A lone tryptophan sits in the loop at the tail end of a PIN domain-containing protein from Candidatus Hadarchaeia. Its broad ring is the landmark of the site explored here, which also offers leucine and isoleucine side chains, accessible backbone and a scattering of charges, mostly positive. The binder is a nanobody, and each step compares a variant with the baseline, the best design up to that point. Every structure and every verdict on binding comes from prediction, not measurement.

Target sequence: MQVIADTSFLMIPGLFSVDIVGELDRLLEQPHELVIPSPVLQELRRISERGKPKEQTAAKIGLILAKRGEVTKVKGAADEVILNLALKGGYAVGTTDAALRKELRRCGVPVIYLRQKSHLAIDGWIQEG

Starting nanobody: QVQLQESGGGLVQPGGSLRLSCAASGFTLIDYDMYWVRQAPEKGLEWVSTIEAGSGETYYKESVKGRFTVSRDNAKNTLYLQMNSLKPEDAAQYYCATTDEYYDRPYRNYRGQGTQVTVSS

Backbone model:
Amino acid sequence: MQVIADTSFLMIPGLFSVDIVGELDRLLEQPHELVIPSPVLQELRRISERGKPKEQTAAKIGLILAKRGEVTKVKGAADEVILNLALKGGYAVGTTDAALRKELRRCGVPVIYLRQKSHLAIDGWIQEG
Amino acid sequence: QVQLQESGGGLVQPGGSLRLSCAASGFTLIDYDMYWVRQAPEKGLEWVSTIEAGSGETYYKESVKGRFTVSRDNAKNTLYLQMNSLKPEDAAQYYCATTDEYYDRPYRNYRGQGTQVTVSS
């Protein structure tokens, strides 16, 4: 199963001290990999250089996490690219953005999100084999 | 124990209508997001519709929007899918589904055995 990660999702470990790799393993109980759109990677780099100190650290951690996944080279704004990729089917999306989460739900895309700043949860239905 | 049982499938001509039912037991239907999903031969499961817990807000796959309506009868603990203007591409095994969401447990989903919808000229 492929999980498209946005910038906010990859910043979770640095901002909230939540191990998203461990939480995905607990939550999904099946093989999965991160998919990182290239605009998300570019945004993490900008934050790591020009963000506030806590955000810079979280973005640097996010860049390390992105190395565990597959980078997808695409053009466009991160939110638009994420939605377009997810609509092709077979994806879940990891994000903390409530507006993006609502848009994805309206299209039937399952969302992995941060609950109570302490653990990951799933909003939606995940296709099984 | 969670159980979901779909019914109401059958053979219909293009442009016809069917109403699917999903009887739920072991949980209170209004407390959970409920889904309709379908599977055509040799294809994966495809999301069709959602009705949100509580509020009852509904969402539809673009290709069925305006033709399908999901609803629920809370007194009977039953989910419905009204399918109008049926097309050959709608032919599939239809399932109702829900999820079990606890913060300290793995994600789980549940579906029934499904009901077959066949659309033929």

Residues are numbered sequentially along each chain, without an antibody numbering scheme. In the starting model, that tryptophan, the target's Trp125, meets the nanobody's framework and its CDR1 and CDR3 loops, while CDR2 faces a positively charged helix.

## Step 1: Tyr35 to Gln

The binder's Tyr35, in CDR1, rests against the target's Gly124 and Trp125. With glutamine in its place, computed binding goes down sharply. The variant cannot be placed reliably on the target, but a flexible polar chain is probably a poor substitute for a flat ring beside a tryptophan.

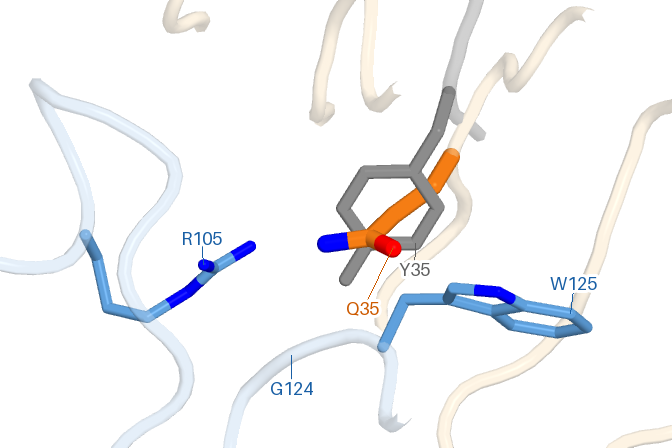
Tyr35 to Gln, with the old side chain in gray, the new one in orange and the target's Arg105, Gly124 and Trp125 in blue. Dashes in these pictures mark polar contacts in a single prediction; the text goes by what most predictions agree on, which may be fewer bonds.

## Step 2: Tyr35 to Leu

The same tyrosine now becomes leucine, offering a hydrophobic side chain to the target's Gly124 and Trp125. The result is a large predicted loss, again without a trustworthy model of the complex. Hydrophobicity alone seems insufficient here, so the tyrosine's shape, reach or hydroxyl may matter.

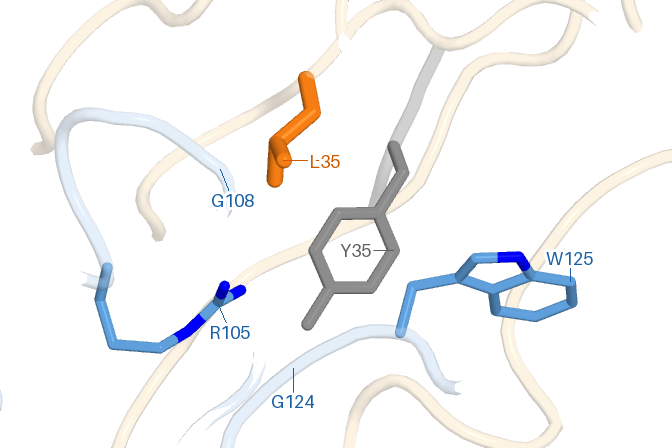
Tyr35 to Leu, near the target's Arg105, Gly108, Gly124 and Trp125.

## Step 3: Tyr107 to Leu

Leucine replaces Tyr107 in CDR3. The tyrosine's ring nestles among the target's Leu27, Ile122 and Ile126, its hydroxyl hydrogen-bonds to the backbone of Gly124 and Ile126, and its own backbone pairs with that of Leu27.

This variant underperforms in silico. Its contacts are uncertain, though a shorter, branched side chain plausibly fills this hydrophobic patch less well than a ring.

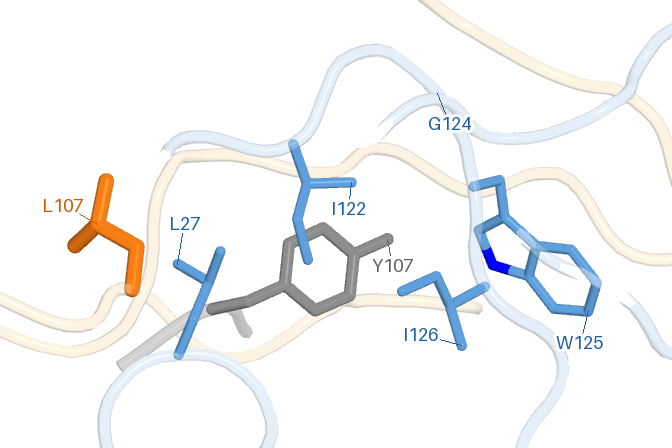
Tyr107 to Leu, laid onto the baseline's pose, with the target's Leu27, Ile122 and Ile126.

## Step 4: Asn109 to Gln

Asn109 in CDR3 touches the target's Trp125 and Glu128, and hydrogen-bonds to Glu128 and the backbone of Ile126. Glutamine carries the same amide one carbon farther out. The modelled interface improves, and this variant becomes the baseline.

Gln109 keeps the contact with Trp125 and the bond to Ile126 but lets go of Glu128. In the framework, the binder's Trp47 takes over from Leu45 in packing against the target's Gln127 and adds a backbone hydrogen bond to it. The benefit may come from how the target's tail settles, since position 109 itself gains no partner.

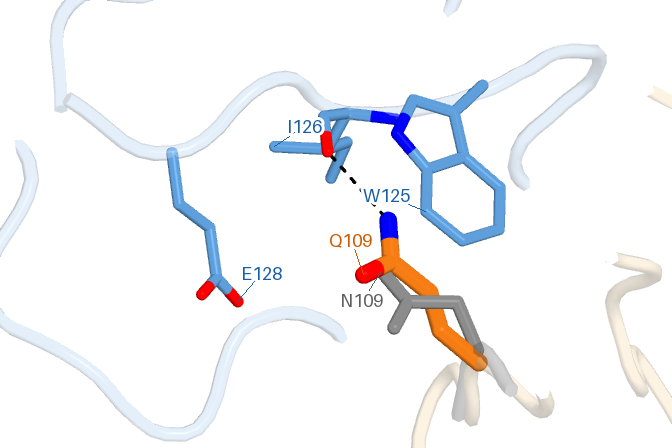
Asn109 to Gln, beside the target's Trp125, Ile126 and Glu128.

## Step 5: Thr99 to Ile

Thr99, near the base of CDR3, lies against the target's Trp125. Isoleucine keeps its branching but trades the hydroxyl for a larger hydrocarbon group. The substitution is computed to be strongly unfavorable, and no dependable binding geometry emerges. There may be too little room beside the tryptophan for the extra bulk.

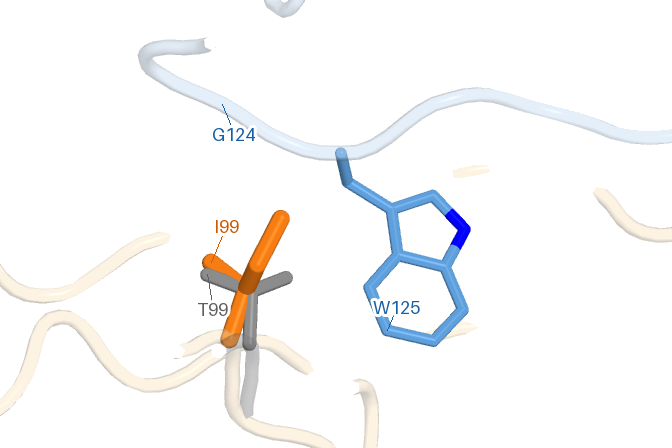
Thr99 to Ile, overlaid on the baseline's pose, with the target's Gly124 and Trp125.

## Step 6: Glu101 to Asp and Tyr103 to Ser

Two CDR3 side chains shrink together. Glu101, which forms a salt bridge with the target's Arg115, becomes aspartate, and Tyr103, which leans on the target's His119, becomes serine. Computed binding goes up by a wide margin, and both substitutions join Gln109 in the baseline.

Asp101 keeps the salt bridge, adds a backbone hydrogen bond to Arg115, touches Ala121 and hydrogen-bonds to the backbone of Ile122. Ser103 still reaches His119, and both it and the binder's Tyr102 now make backbone hydrogen bonds to the target's Arg26. The binder's Tyr35 also gains a bond to the backbone of the target's Gly124. Smaller side chains seem to let the loop sit closer, though neither substitution can be credited alone.

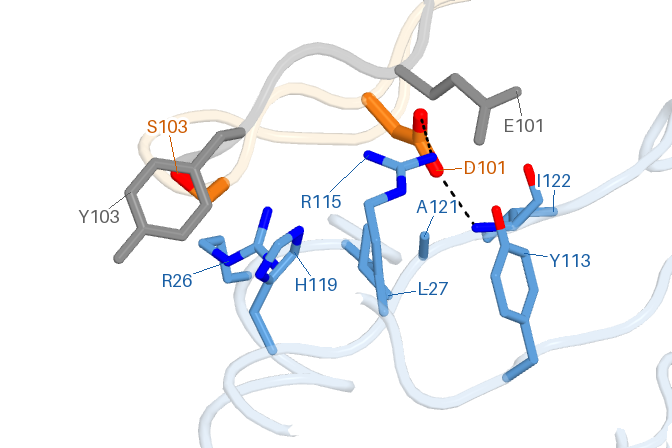
Glu101 to Asp and Tyr103 to Ser, with the target's Arg26, Arg115, His119, Ala121 and Ile122.

## Step 7: Glu57 to Tyr and Tyr107 to Lys

In CDR2, tyrosine replaces Glu57, a salt-bridge partner of the target's Lys102. In CDR3, lysine replaces Tyr107 amid the target's Leu27, Ile122 and Ile126. The modelled interface deteriorates severely, leaving the nanobody's position in doubt. Removing a charge pair could hurt, as could putting a charge into a hydrophobic patch, and this step cannot separate the two.

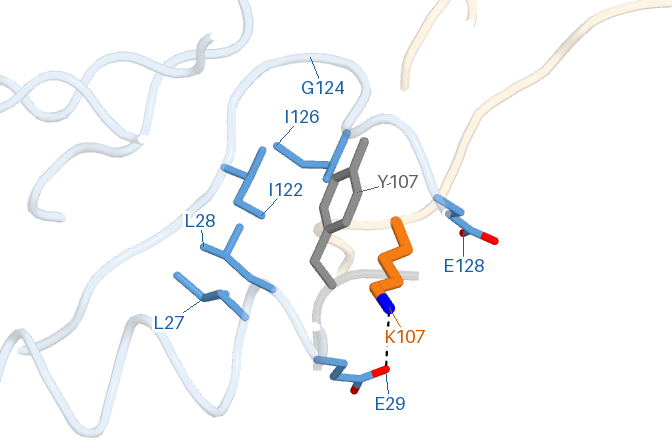
Tyr107 to Lys, with target residues including Leu27, Glu29, Ile122 and Ile126.

## Step 8: Tyr107 to Phe

Phenylalanine at binder position 107 removes only the hydroxyl, which bonds to the target's backbone at Gly124 and Ile126. Computed binding stays about level, and the baseline keeps its tyrosine.

Phe107 preserves the packing against Leu27, Ile122 and Ile126, along with the backbone pairing. Elsewhere, the binder's Gln109 gains packing against Ile126, its Trp47 loses the bond to Gln127, and its Glu52 parts from the target's Arg105. Set beside the leucine result, this suggests that the ring matters more than the hydroxyl.

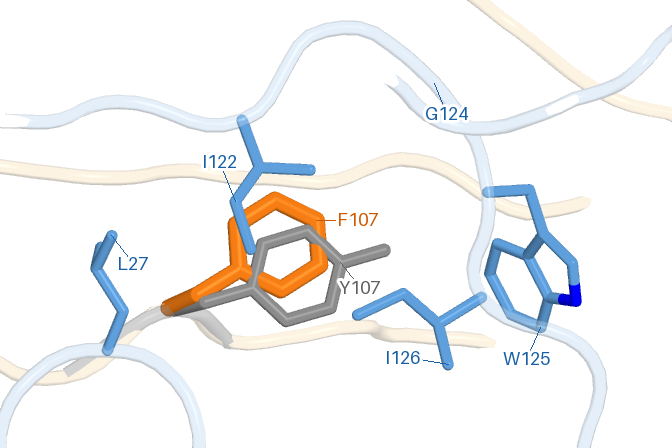
Tyr107 to Phe, among the target's Leu27, Ile122, Gly124 and Ile126.

## Step 9: Glu57 to Met and Gln109 to Ile

Two polar binder residues turn hydrophobic. Methionine replaces Glu57 opposite the target's Lys102, and isoleucine replaces Gln109, which touches the target's Trp125 and bonds to the backbone of Ile126. The pair underperforms badly in silico, with no credible arrangement to inspect. Neither new side chain can make its predecessor's polar interaction, so either or both could be responsible.

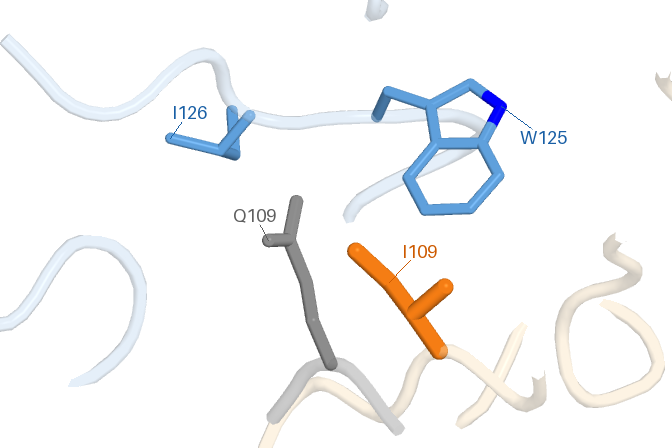
Gln109 to Ile, next to the target's Trp125 and Ile126.

## Step 10: Tyr107 to Leu on the current baseline

Leucine again replaces the Tyr107 ring that lies against the target's Leu27, Ile122 and Ile126, now in a binder carrying Asp101, Ser103 and Gln109. This time the predicted loss is large. The model is too uncertain to show contacts, but the altered CDR3 apparently still depends on an aromatic side chain here.

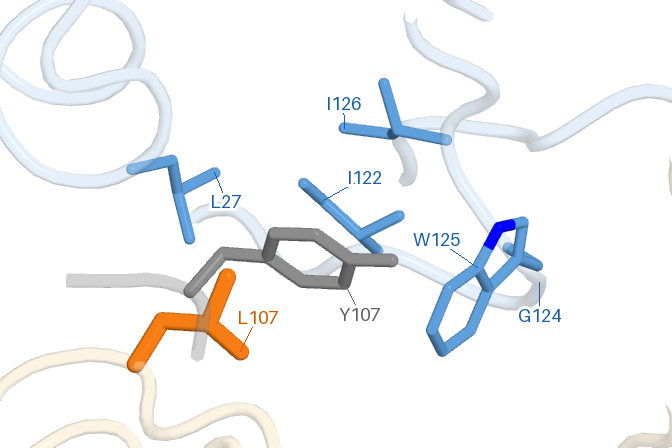
Tyr107 to Leu, superimposed on the baseline's pose, with the target's Leu27, Ile122, Trp125 and Ile126.

## Step 11: Asp101 to Gly and Arg105 to Lys

Glycine strips the side chain from Asp101, which engages the target's Arg115, Ala121 and Ile122. Lysine replaces the binder's own Arg105, whose backbone bonds to the target's Arg26. The variant performs about the same in silico, so neither substitution is carried forward.

Lys105 retains the bond to Arg26, as suits a backbone contact. Gly101 loses the salt bridge but pairs backbone to backbone with Ile122. Nearby, the binder's Tyr102 releases Arg26 and its Ser103 leaves His119. Close approach to the target's strand may offset these losses, although the lysine could also contribute.

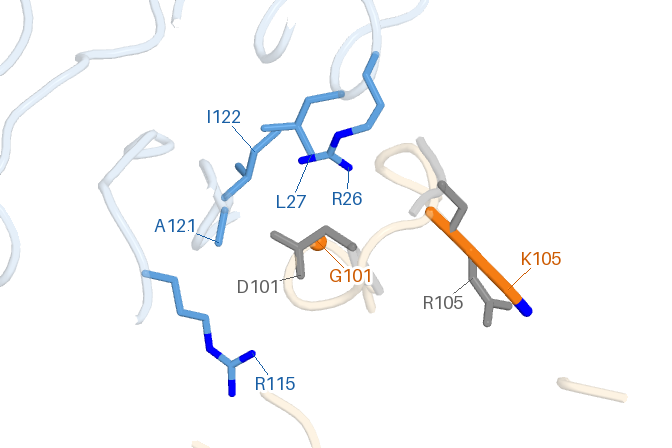
Asp101 to Gly and Arg105 to Lys in the binder, with the target's Arg26, Arg115, Ala121 and Ile122.

## Step 12: Asp101 to Tyr and Tyr107 to Thr

CDR3 gains a ring in one place and gives one up in another. Tyrosine replaces Asp101 beside the target's Arg115, Ala121 and Ile122, while threonine replaces Tyr107 on the hydrophobic patch around the target's Leu27. Computed binding goes down steeply, and the complex has no well-defined pose. Threonine probably covers the patch poorly, but the added bulk at 101 may also be at fault.

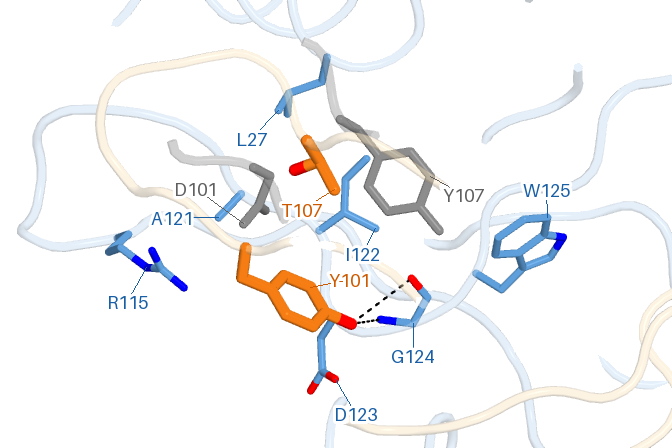
Tyr107 to Thr and Asp101 to Tyr, with the target's Leu27, Arg115, Ala121 and Ile122.

## Step 13: Asp101 to Tyr

Here the binder's Asp101, the partner of the target's Arg115, becomes tyrosine while Tyr107 stays in place. Even alone, this substitution is computed to be highly unfavorable. No reliable contacts can be read, but glycine also lacks the charge and is tolerated in step 11, so crowding is a likelier cause than the missing salt bridge.

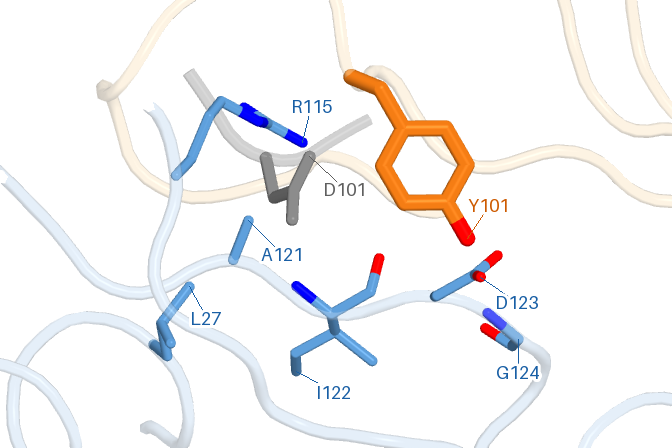
Asp101 to Tyr, laid onto the baseline's pose, near the target's Arg115, Ala121, Ile122 and Asp123.

## Step 14: Arg108 to Tyr

Arg108 in CDR3 forms a salt bridge with Glu29 in a target loop. When tyrosine takes its place, the modelled interface deteriorates greatly and the docking becomes uncertain. The charge pair may help anchor this part of CDR3, or the rigid ring may simply not fit.

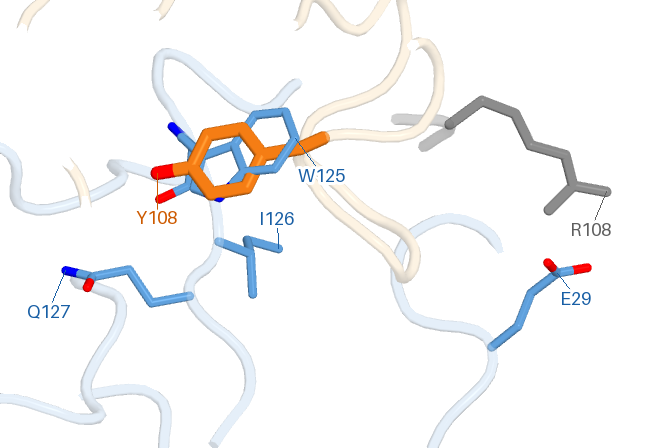
Arg108 to Tyr, overlaid on the baseline's pose, with the target's Glu29, Trp125, Ile126 and Gln127.

## Step 15: Tyr35 to Ser and Asp101 to Ile

Serine replaces the binder's Tyr35, which covers the target's Gly124 and Trp125 and bonds to the Gly124 backbone. Isoleucine replaces the binder's Asp101 beside Arg115, Ala121 and Ile122. Together they bring a large predicted loss and no convincing bound structure. Losing the ring at 35 and adding bulk at 101 both echo earlier setbacks, but their shares are unknown.

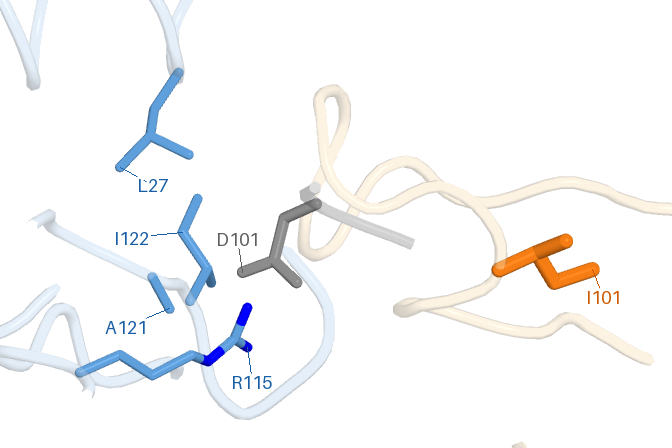
Asp101 to Ile, superimposed on the baseline's pose, with the target's Leu27, Arg115, Ala121 and Ile122.

## What the target wants

The best design in the series is the one from step 6, carrying Glu101 to Asp, Tyr103 to Ser and Asn109 to Gln. It far outperforms the start in silico, though its predicted interface is only moderately confident.

Final nanobody: QVQLQESGGGLVQPGGSLRLSCAASGFTLIDYDMYWVRQAPEKGLEWVSTIEAGSGETYYKESVKGRFTVSRDNAKNTLYLQMNSLKPEDAAQYYCATTDDYSDRPYRQYRGQGTQVTVSS

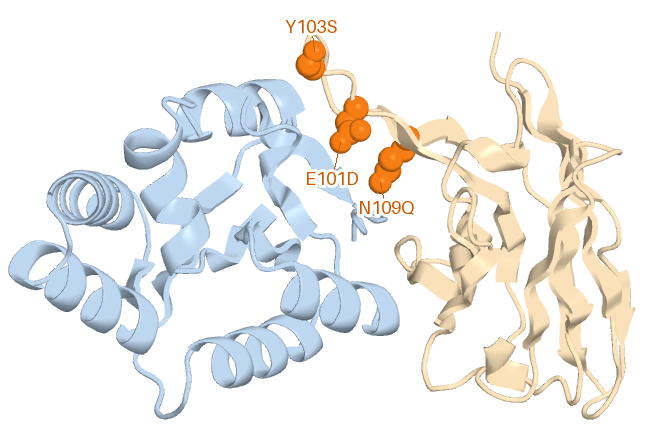
The whole final complex, with the target in pale blue, the binder in pale orange and the side chains that differ from the start as orange spheres.

The predictions favor a close fit around the target's Trp125: tyrosine at binder position 35, a compact threonine at 99, and glutamine at 109 reaching to the Ile126 backbone. The patch formed by the target's Leu27, Ile122 and Ile126 calls for an aromatic ring at binder position 107, where tyrosine and phenylalanine fare about equally.

Along the target's strands, the models prefer small CDR3 side chains, with Asp101 and Ser103 favored as a pair and Gly101 tolerated alongside Lys105. Complementary charges complete the modelled interface. The binder's Arg108 meets Glu29, while its Asp33, Glu52 and Glu57 face the helix bearing the target's Lys102 and Arg105, although no step isolates those acids.

On the same predicted evidence, a binder should avoid giving up the rings at 35 and 107, adding bulk at 99 or 101, or trading the positive charge at 108 for a tyrosine.